# Shaping a nanobody against PqqD

The target is the pyrroloquinoline quinone biosynthesis peptide chaperone PqqD from Actinomycetes.

Target sequence: MPSIKPIRTEKRVRTEKRAVGERGSTAMTSSSRPKLASHMRMRFDPVRQQHVLLGPESVVVLNQTGADILAVCDGRRTVADIVAALRGRYDRVIDEDVRLFLARLAAKRCVEICVEIDDE

Starting nanobody, numbered sequentially along its chain: QVQLQESGGGLVQPGGSLRLSCAASGRTISTDDVSWFRQAPGKEREFVATAYVIAGKAFYADSVQGRFTVSRDNAKNTVYLQMNSLKPEDTAVYYCAIFVLRRFEYSAEYWGQGTQVTVSS

Here is the predicted structure of the unmutated complex.
Amino acid sequence: MPSIKPIRTEKRVRTEKRAVGERGSTAMTSSSRPKLASHMRMRFDPVRQQHVLLGPESVVVLNQTGADILAVCDGRRTVADIVAALRGRYDRVIDEDVRLFLARLAAKRCVEICVEIDDE
Amino acid sequence: QVQLQESGGGLVQPGGSLRLSCAASGRTISTDDVSWFRQAPGKEREFVATAYVIAGKAFYADSVQGRFTVSRDNAKNTVYLQMNSLKPEDTAVYYCAIFVLRRFEYSAEYWGQGTQVTVSS
Repeated sequence: MPSIKPIRTEKRVRTEKRAVGERGSTAMTSSSRPKLASHMRMRFDPVRQQHVLLGPESVVVLNQTGADILAVCDGRRTVADIVAALRGRYDRVIDEDVRLFLARLAAKRCVEICVEIDDE
Repeated sequence: QVQLQESGGGLVQPGGSLRLSCAASGRTISTDDVSWFRQAPGKEREFVATAYVIAGKAFYADSVQGRFTVSRDNAKNTVYLQMNSLKPEDTAVYYCAIFVLRRFEYSAEYWGQGTQVTVSS
């Protein structure tokens, strides 16, 4: 049995391409489904002994926790699911910190938010 | 408040050399990593090099490895990019950026205005 159950939401989802939050709030919420943008590559930096996220417009050095958060960002897990997936390893990683981290990466186009396509 | 000013760009023949400067004000950069990026016309901005705080340590894009060298002068609050053996494909606007430490990541957040490098006969 896989250690992580499939996310039940199979609604149509598309990547949101606009910048995160223009009115002082972010689009990254506990229900957001983030994923690493497809043009980004993770490489190991031997000088820092840390993972580095590389893309056209960004260089992001990740500590171990940051790398582990991104490893479970698959466009299907919500931020709440991601926090839950990390609980066994990181007691002090909370929803707000994860949301702020992912919002900063989304602003750099390193992370994309997959949203439901609804007519509201 | 925090300002970065690149300089030292210009027109140079293939095989030539240029030295770019990134001077900072409003923030002491002796404790910050500084990266260089470049953007050619019609292309996305790309990473070039990082000058680490650790003396003599740097990280380079594959396309510039062995030709470009970063260095810093903390007394002048300045980082340099020495570009040797320049090629036409090095033609671009070059930007510097200062890294900011956050809880899970360390990344470039303050950017300069850029300086043009043109490699052409």

Every structure and binding effect described here is computed rather than measured.

## The CDR3 loop

Round 1. Binder F104 makes a backbone hydrogen bond with target N63 and nestles against T65, G66, I69, D97 and F101, while binder S107 touches target V60. With F104Y/S107Q, would the binder be expected to hold on more firmly?

Result: No, far less firmly. No reliable pose emerges. Either larger side chain may crowd the interface, but their effects cannot be separated.

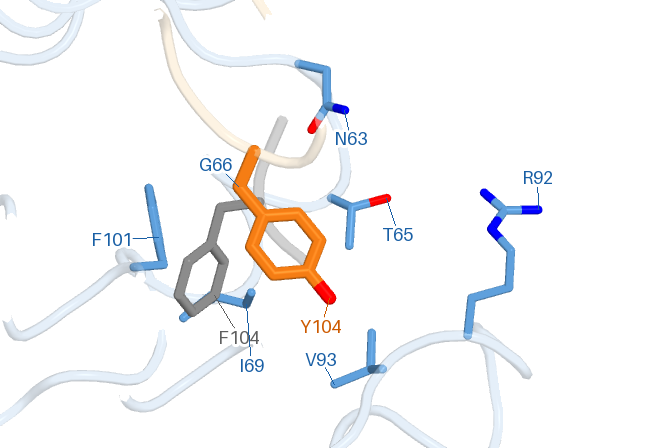
F104Y near target N63, T65, G66, I69 and F101, with the old side chain gray, the new one orange and target residues blue. Each close-up shows one of several predicted models, with close polar atoms joined by dashes; a bond that most other predictions lack is treated as absent in the text.

Round 2. Binder F99 rests on target V59. Binder Y106 lies against target R48 and V61, pairing backbones with the latter. Is F99G/Y106G harmful or helpful?

Result: Very harmful, the prediction says. The binder has no dependable placement. Two glycines probably both strip away packing surface and loosen the loop.

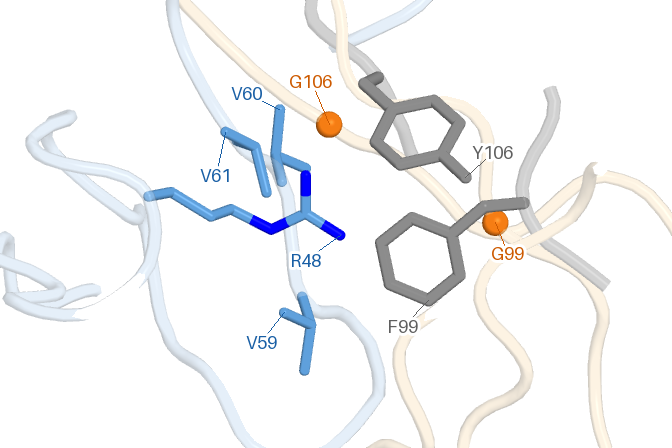
F99G/Y106G laid onto the earlier pose, beside target R48, V59, V60 and V61.

Round 3. Does predicted binding survive Y106N intact, with the binder's ring next to target R48 and V61 replaced?

Result: No, it weakens. N106 keeps the V61 contacts and adds a hydrogen bond to that residue's backbone, but loses R48. The pose shifts: binder S107 leaves target V60, while binder F37 and F59 find new contacts. These gains apparently cannot make up for the ring.

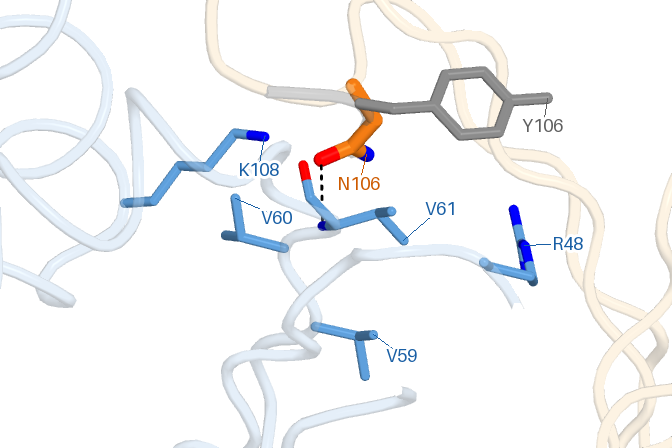
Y106N with target R48, V59, V60, V61 and K108.

Round 4. Binder L101 has no lasting target contact, and the backbone of binder A108 hydrogen-bonds to target K108. How does the L101R/A108P variant bind compared with the working design, still the starting sequence?

Result: It is predicted to bind far more tightly and becomes the working design. The contacts do not explain why: R101 finds no steady partner, P108 keeps the same bond, and binder F37 loses target V59. Proline may stiffen the loop in a useful shape, but neither substitution can be credited alone.

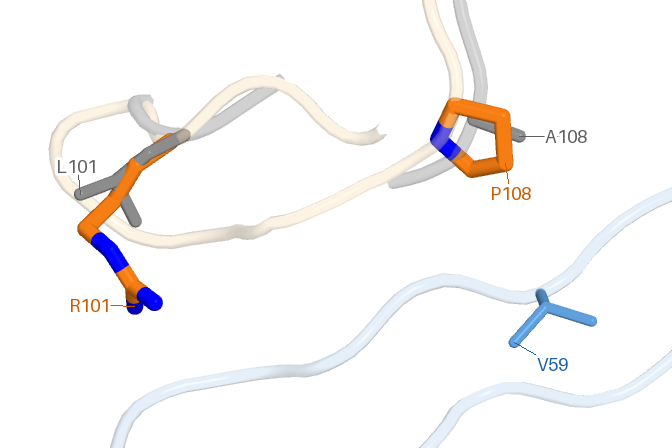
L101R/A108P with target V59.

## CDR3 against the target's helices

Round 5. Binder F104 sits among target helix residues T65, G66, I69, D97 and F101. How does F104D alter the interaction?

Result: The modelled interaction is greatly diminished, leaving the pose uncertain. Aspartate probably fails to fill this partly nonpolar site and brings a negative charge close to target D97.

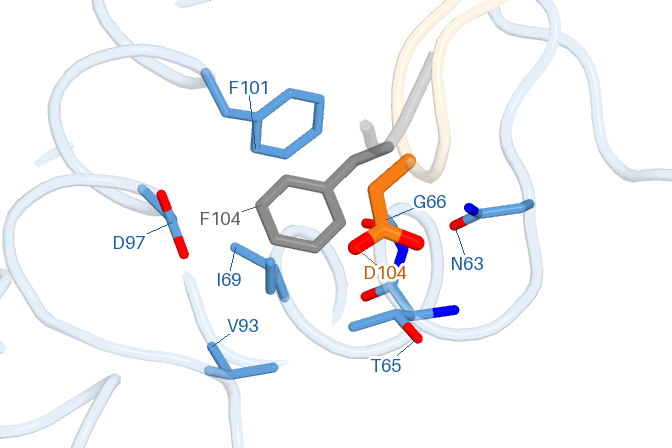
F104D laid onto the earlier pose, among target T65, G66, I69, D97 and F101.

Round 6. Binder R103 forms a salt bridge with target D97 and hydrogen-bonds to N63 and the R92 backbone. Binder P108 bonds to target K108. Would R103H/P108I give a firmer predicted hold?

Result: No, a much looser one. H103 hydrogen-bonds to target N63 and D97 but loses the salt bridge and the R92 bond. I108 keeps the backbone bond, binder E109 gains a salt bridge to target K108, and binder F47 leaves target V59. Losing arginine's reach and charge, proline's rigidity, or both could be responsible.

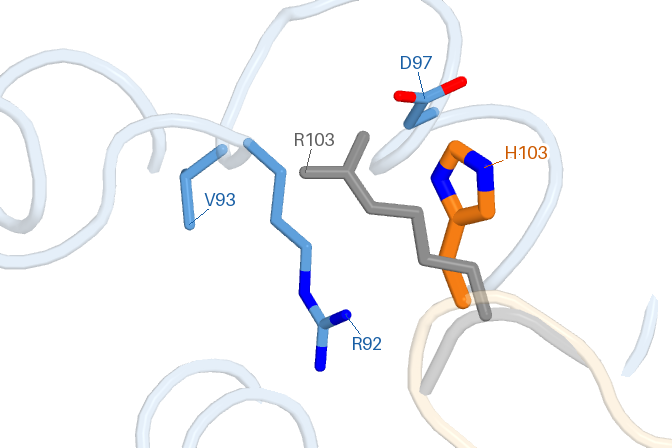
R103H with target R92, V93 and D97.

## Around the target's valine strand

Round 7. Binder Y106 leans on target V61 and pairs with its backbone. Is Y106L harmful or helpful?

Result: Harmful to predicted binding. L106 preserves both contacts, so they do not account for the drop. Together with Y106N, this suggests a preference for tyrosine's broad ring.

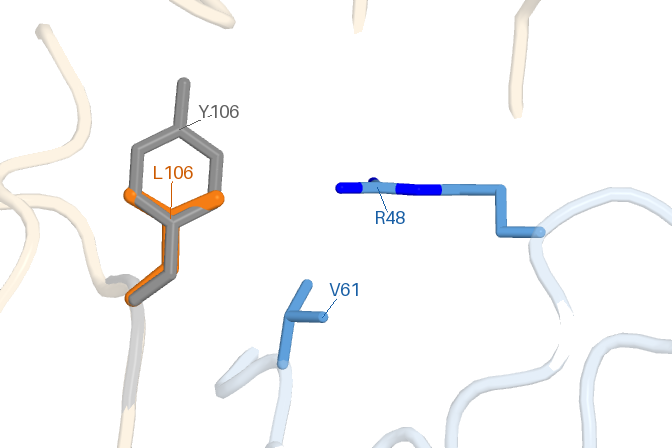
Y106L with target R48 and V61.

Round 8. Binder F99 now only grazes target R48, V59 and V61. Does binding survive F99I intact?

Result: No, it is predicted to weaken. I99 makes no consistent contact, although binder Y106 gains hydrogen bonds to target R48 and Q50. Isoleucine is probably too short to reach the valines.

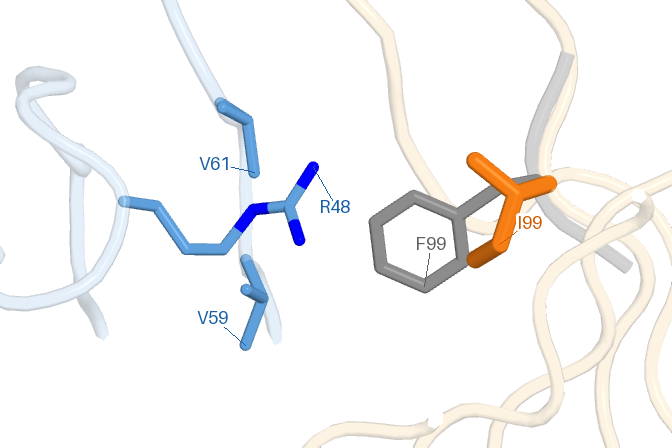
F99I with target R48, V59 and V61.

Round 9. Binder R103 engages target N63, R92 and D97. Binder E105 lies against target V60 and F101 and forms a salt bridge with target R104. How does the R103T/E105V variant compare with the working design?

Result: Its computed binding is far weaker, with no trustworthy pose. Removing two salt-bridging side chains is a likely cause, though each one's share is unknown.

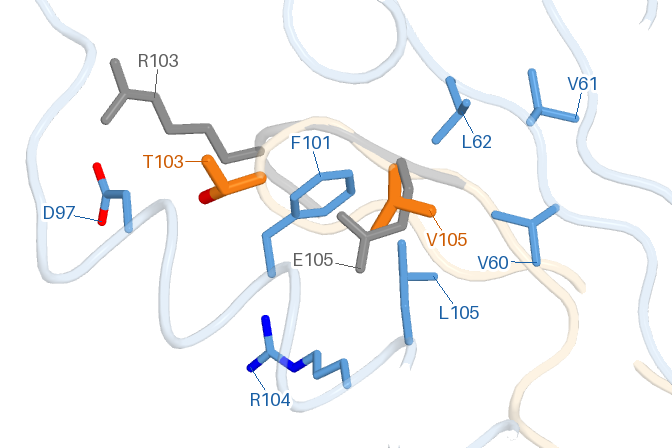
R103T/E105V with target V60, D97, F101 and R104.

Round 10. Binder F99 still just brushes target R48, V59 and V61. How does F99W alter the interaction?

Result: The predicted interaction is enhanced, and F99W joins the working design. W99 presses against target V59 and V61, so the larger ring plausibly spans a gap that smaller residues leave open. Binder S107 gains a hydrogen bond to target K108, and binder P108 meets target V59. Binder F47 and Y52 lose contact with target V59 and R48, respectively.

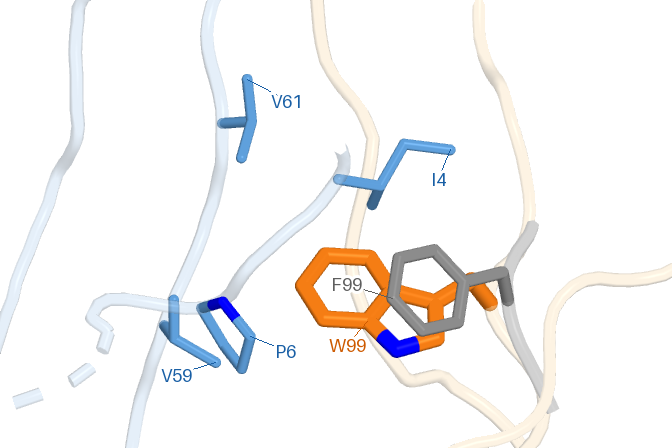
F99W with target I4, P6, V59 and V61, the old binder laid onto the new pose.

## The CDR2 edge

Round 11. Binder Y52 now has no stable target contact, and binder F59 only skims target R48. With Y52F/F59G, would the binder hold on more firmly?

Result: Yes, more firmly, as modelled, and both substitutions are carried forward. Neither new residue touches the target steadily, so the contacts leave this gain unexplained.

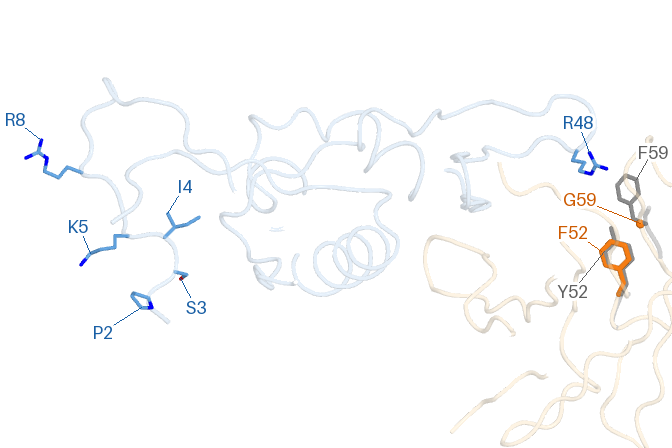
Y52F/F59G with target P2, S3, I4, K5, R8 and R48.

## CDR3 near target R104 and K108

Round 12. Binder R102 lies against target R104 despite their like charges, and binder Y106 pairs backbones with target V61. Is R102E/Y106H harmful or helpful?

Result: Strongly harmful in the prediction, which gives no convincing pose. Charge reversal might seem to suit target R104, but any benefit could be outweighed by losing arginine's packing or the tyrosine.

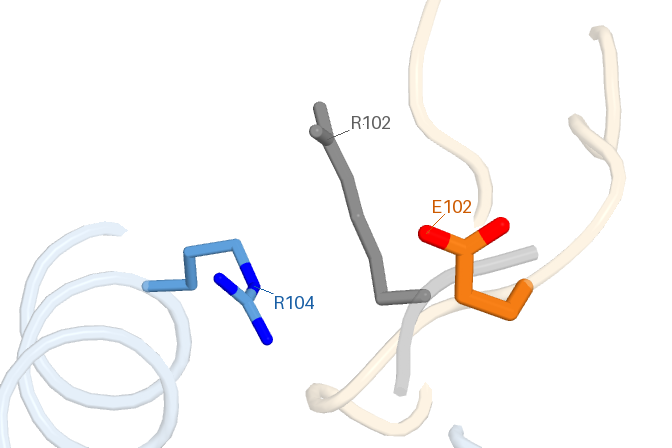
R102E laid onto the earlier pose, beside target R104.

Round 13. Binder E105 touches target V60 and F101 and pairs its charge with target R104. Does binding survive E105P intact?

Result: No, predicted binding weakens sharply, and the binder cannot be placed reliably. Proline removes the charge and may also distort the backbone between binder F104 and Y106, which both hydrogen-bond to the target.

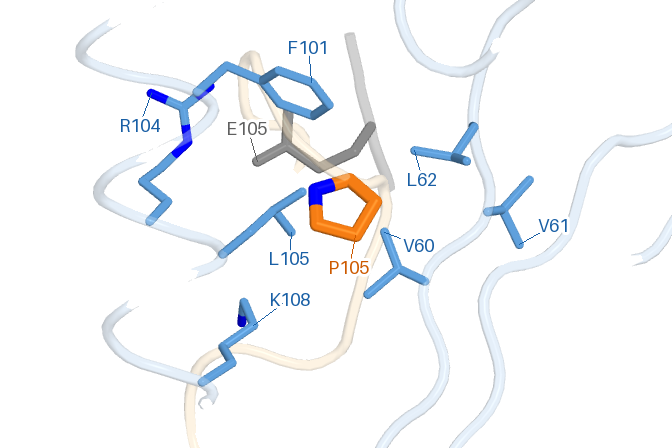
E105P laid onto the earlier pose, near target V60, V61, F101 and R104.

Round 14. E105T replaces the same binder glutamate beside target V60, F101 and R104. How does this variant bind compared with the working design?

Result: It is expected to bind more weakly. T105 retains the packing against target V60 and F101 but lacks the salt bridge, which likely explains the loss. It may cost less than proline because it leaves the backbone undisturbed.

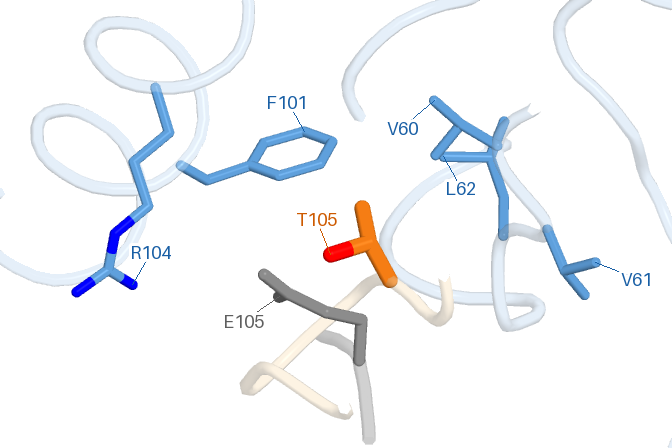
E105T with target V60, F101 and R104.

Round 15. Binder Y106 bonds to the backbone of target V61, while binder S107 touches target V60 and hydrogen-bonds to K108. How does Y106L/S107D alter the interaction?

Result: The computed interaction is greatly diminished, with no well-defined pose. Y106L alone costs less on an earlier working design, hinting that aspartate fits poorly beside nonpolar target V60.

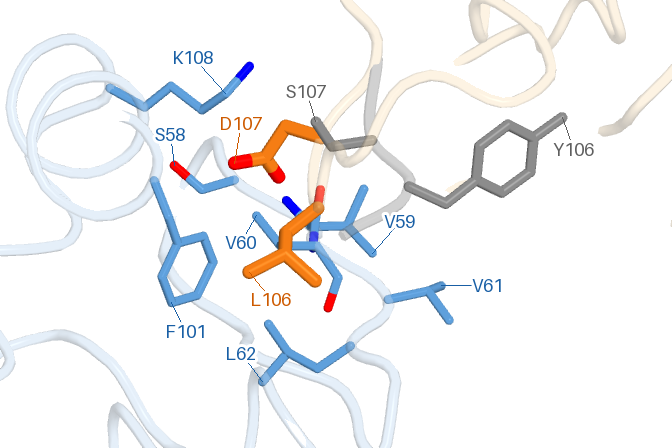
Y106L/S107D laid onto the earlier pose, near target V59, V60, V61 and K108.

## The whole interface

The best design carries Y52F/F59G/F99W/L101R/A108P. It has a confidently modelled interface and is predicted to bind far better than the starting nanobody.

Final sequence: QVQLQESGGGLVQPGGSLRLSCAASGRTISTDDVSWFRQAPGKEREFVATAFVIAGKAGYADSVQGRFTVSRDNAKNTVYLQMNSLKPEDTAVYYCAIWVRRRFEYSPEYWGQGTQVTVSS

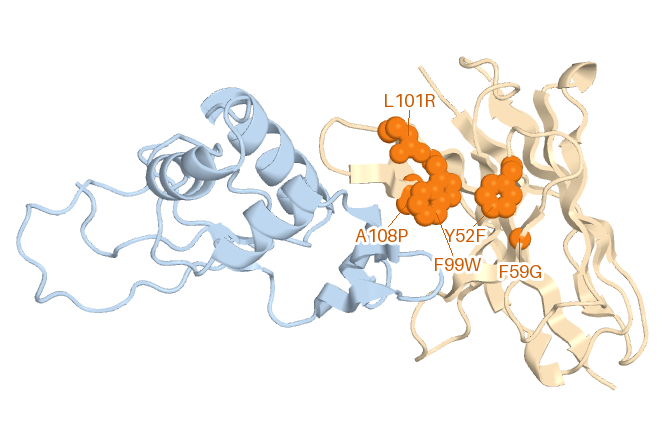
The final complex, with the target pale blue, the binder pale orange and side chains that differ from the start as orange spheres.

The predictions favor a CDR3 that pairs its backbone with target V61 and N63 and covers the neighboring nonpolar surface. On the binder, that means phenylalanine at 104 against the helices, tryptophan at 99 over the valines, tyrosine at 106 and probably a small serine at 107. They also favor two salt bridges, binder R103 with target D97 and binder E105 with target R104. L101R/A108P and Y52F/F59G are favored as pairs, for reasons the contacts leave open.

The predictions disfavor smaller side chains at binder 99 and 106, aspartate at 104, and threonine or especially proline at 105. Substitutions at binder 102, 103 and 107 fare badly too, but are tested only alongside others, so those warnings are less certain.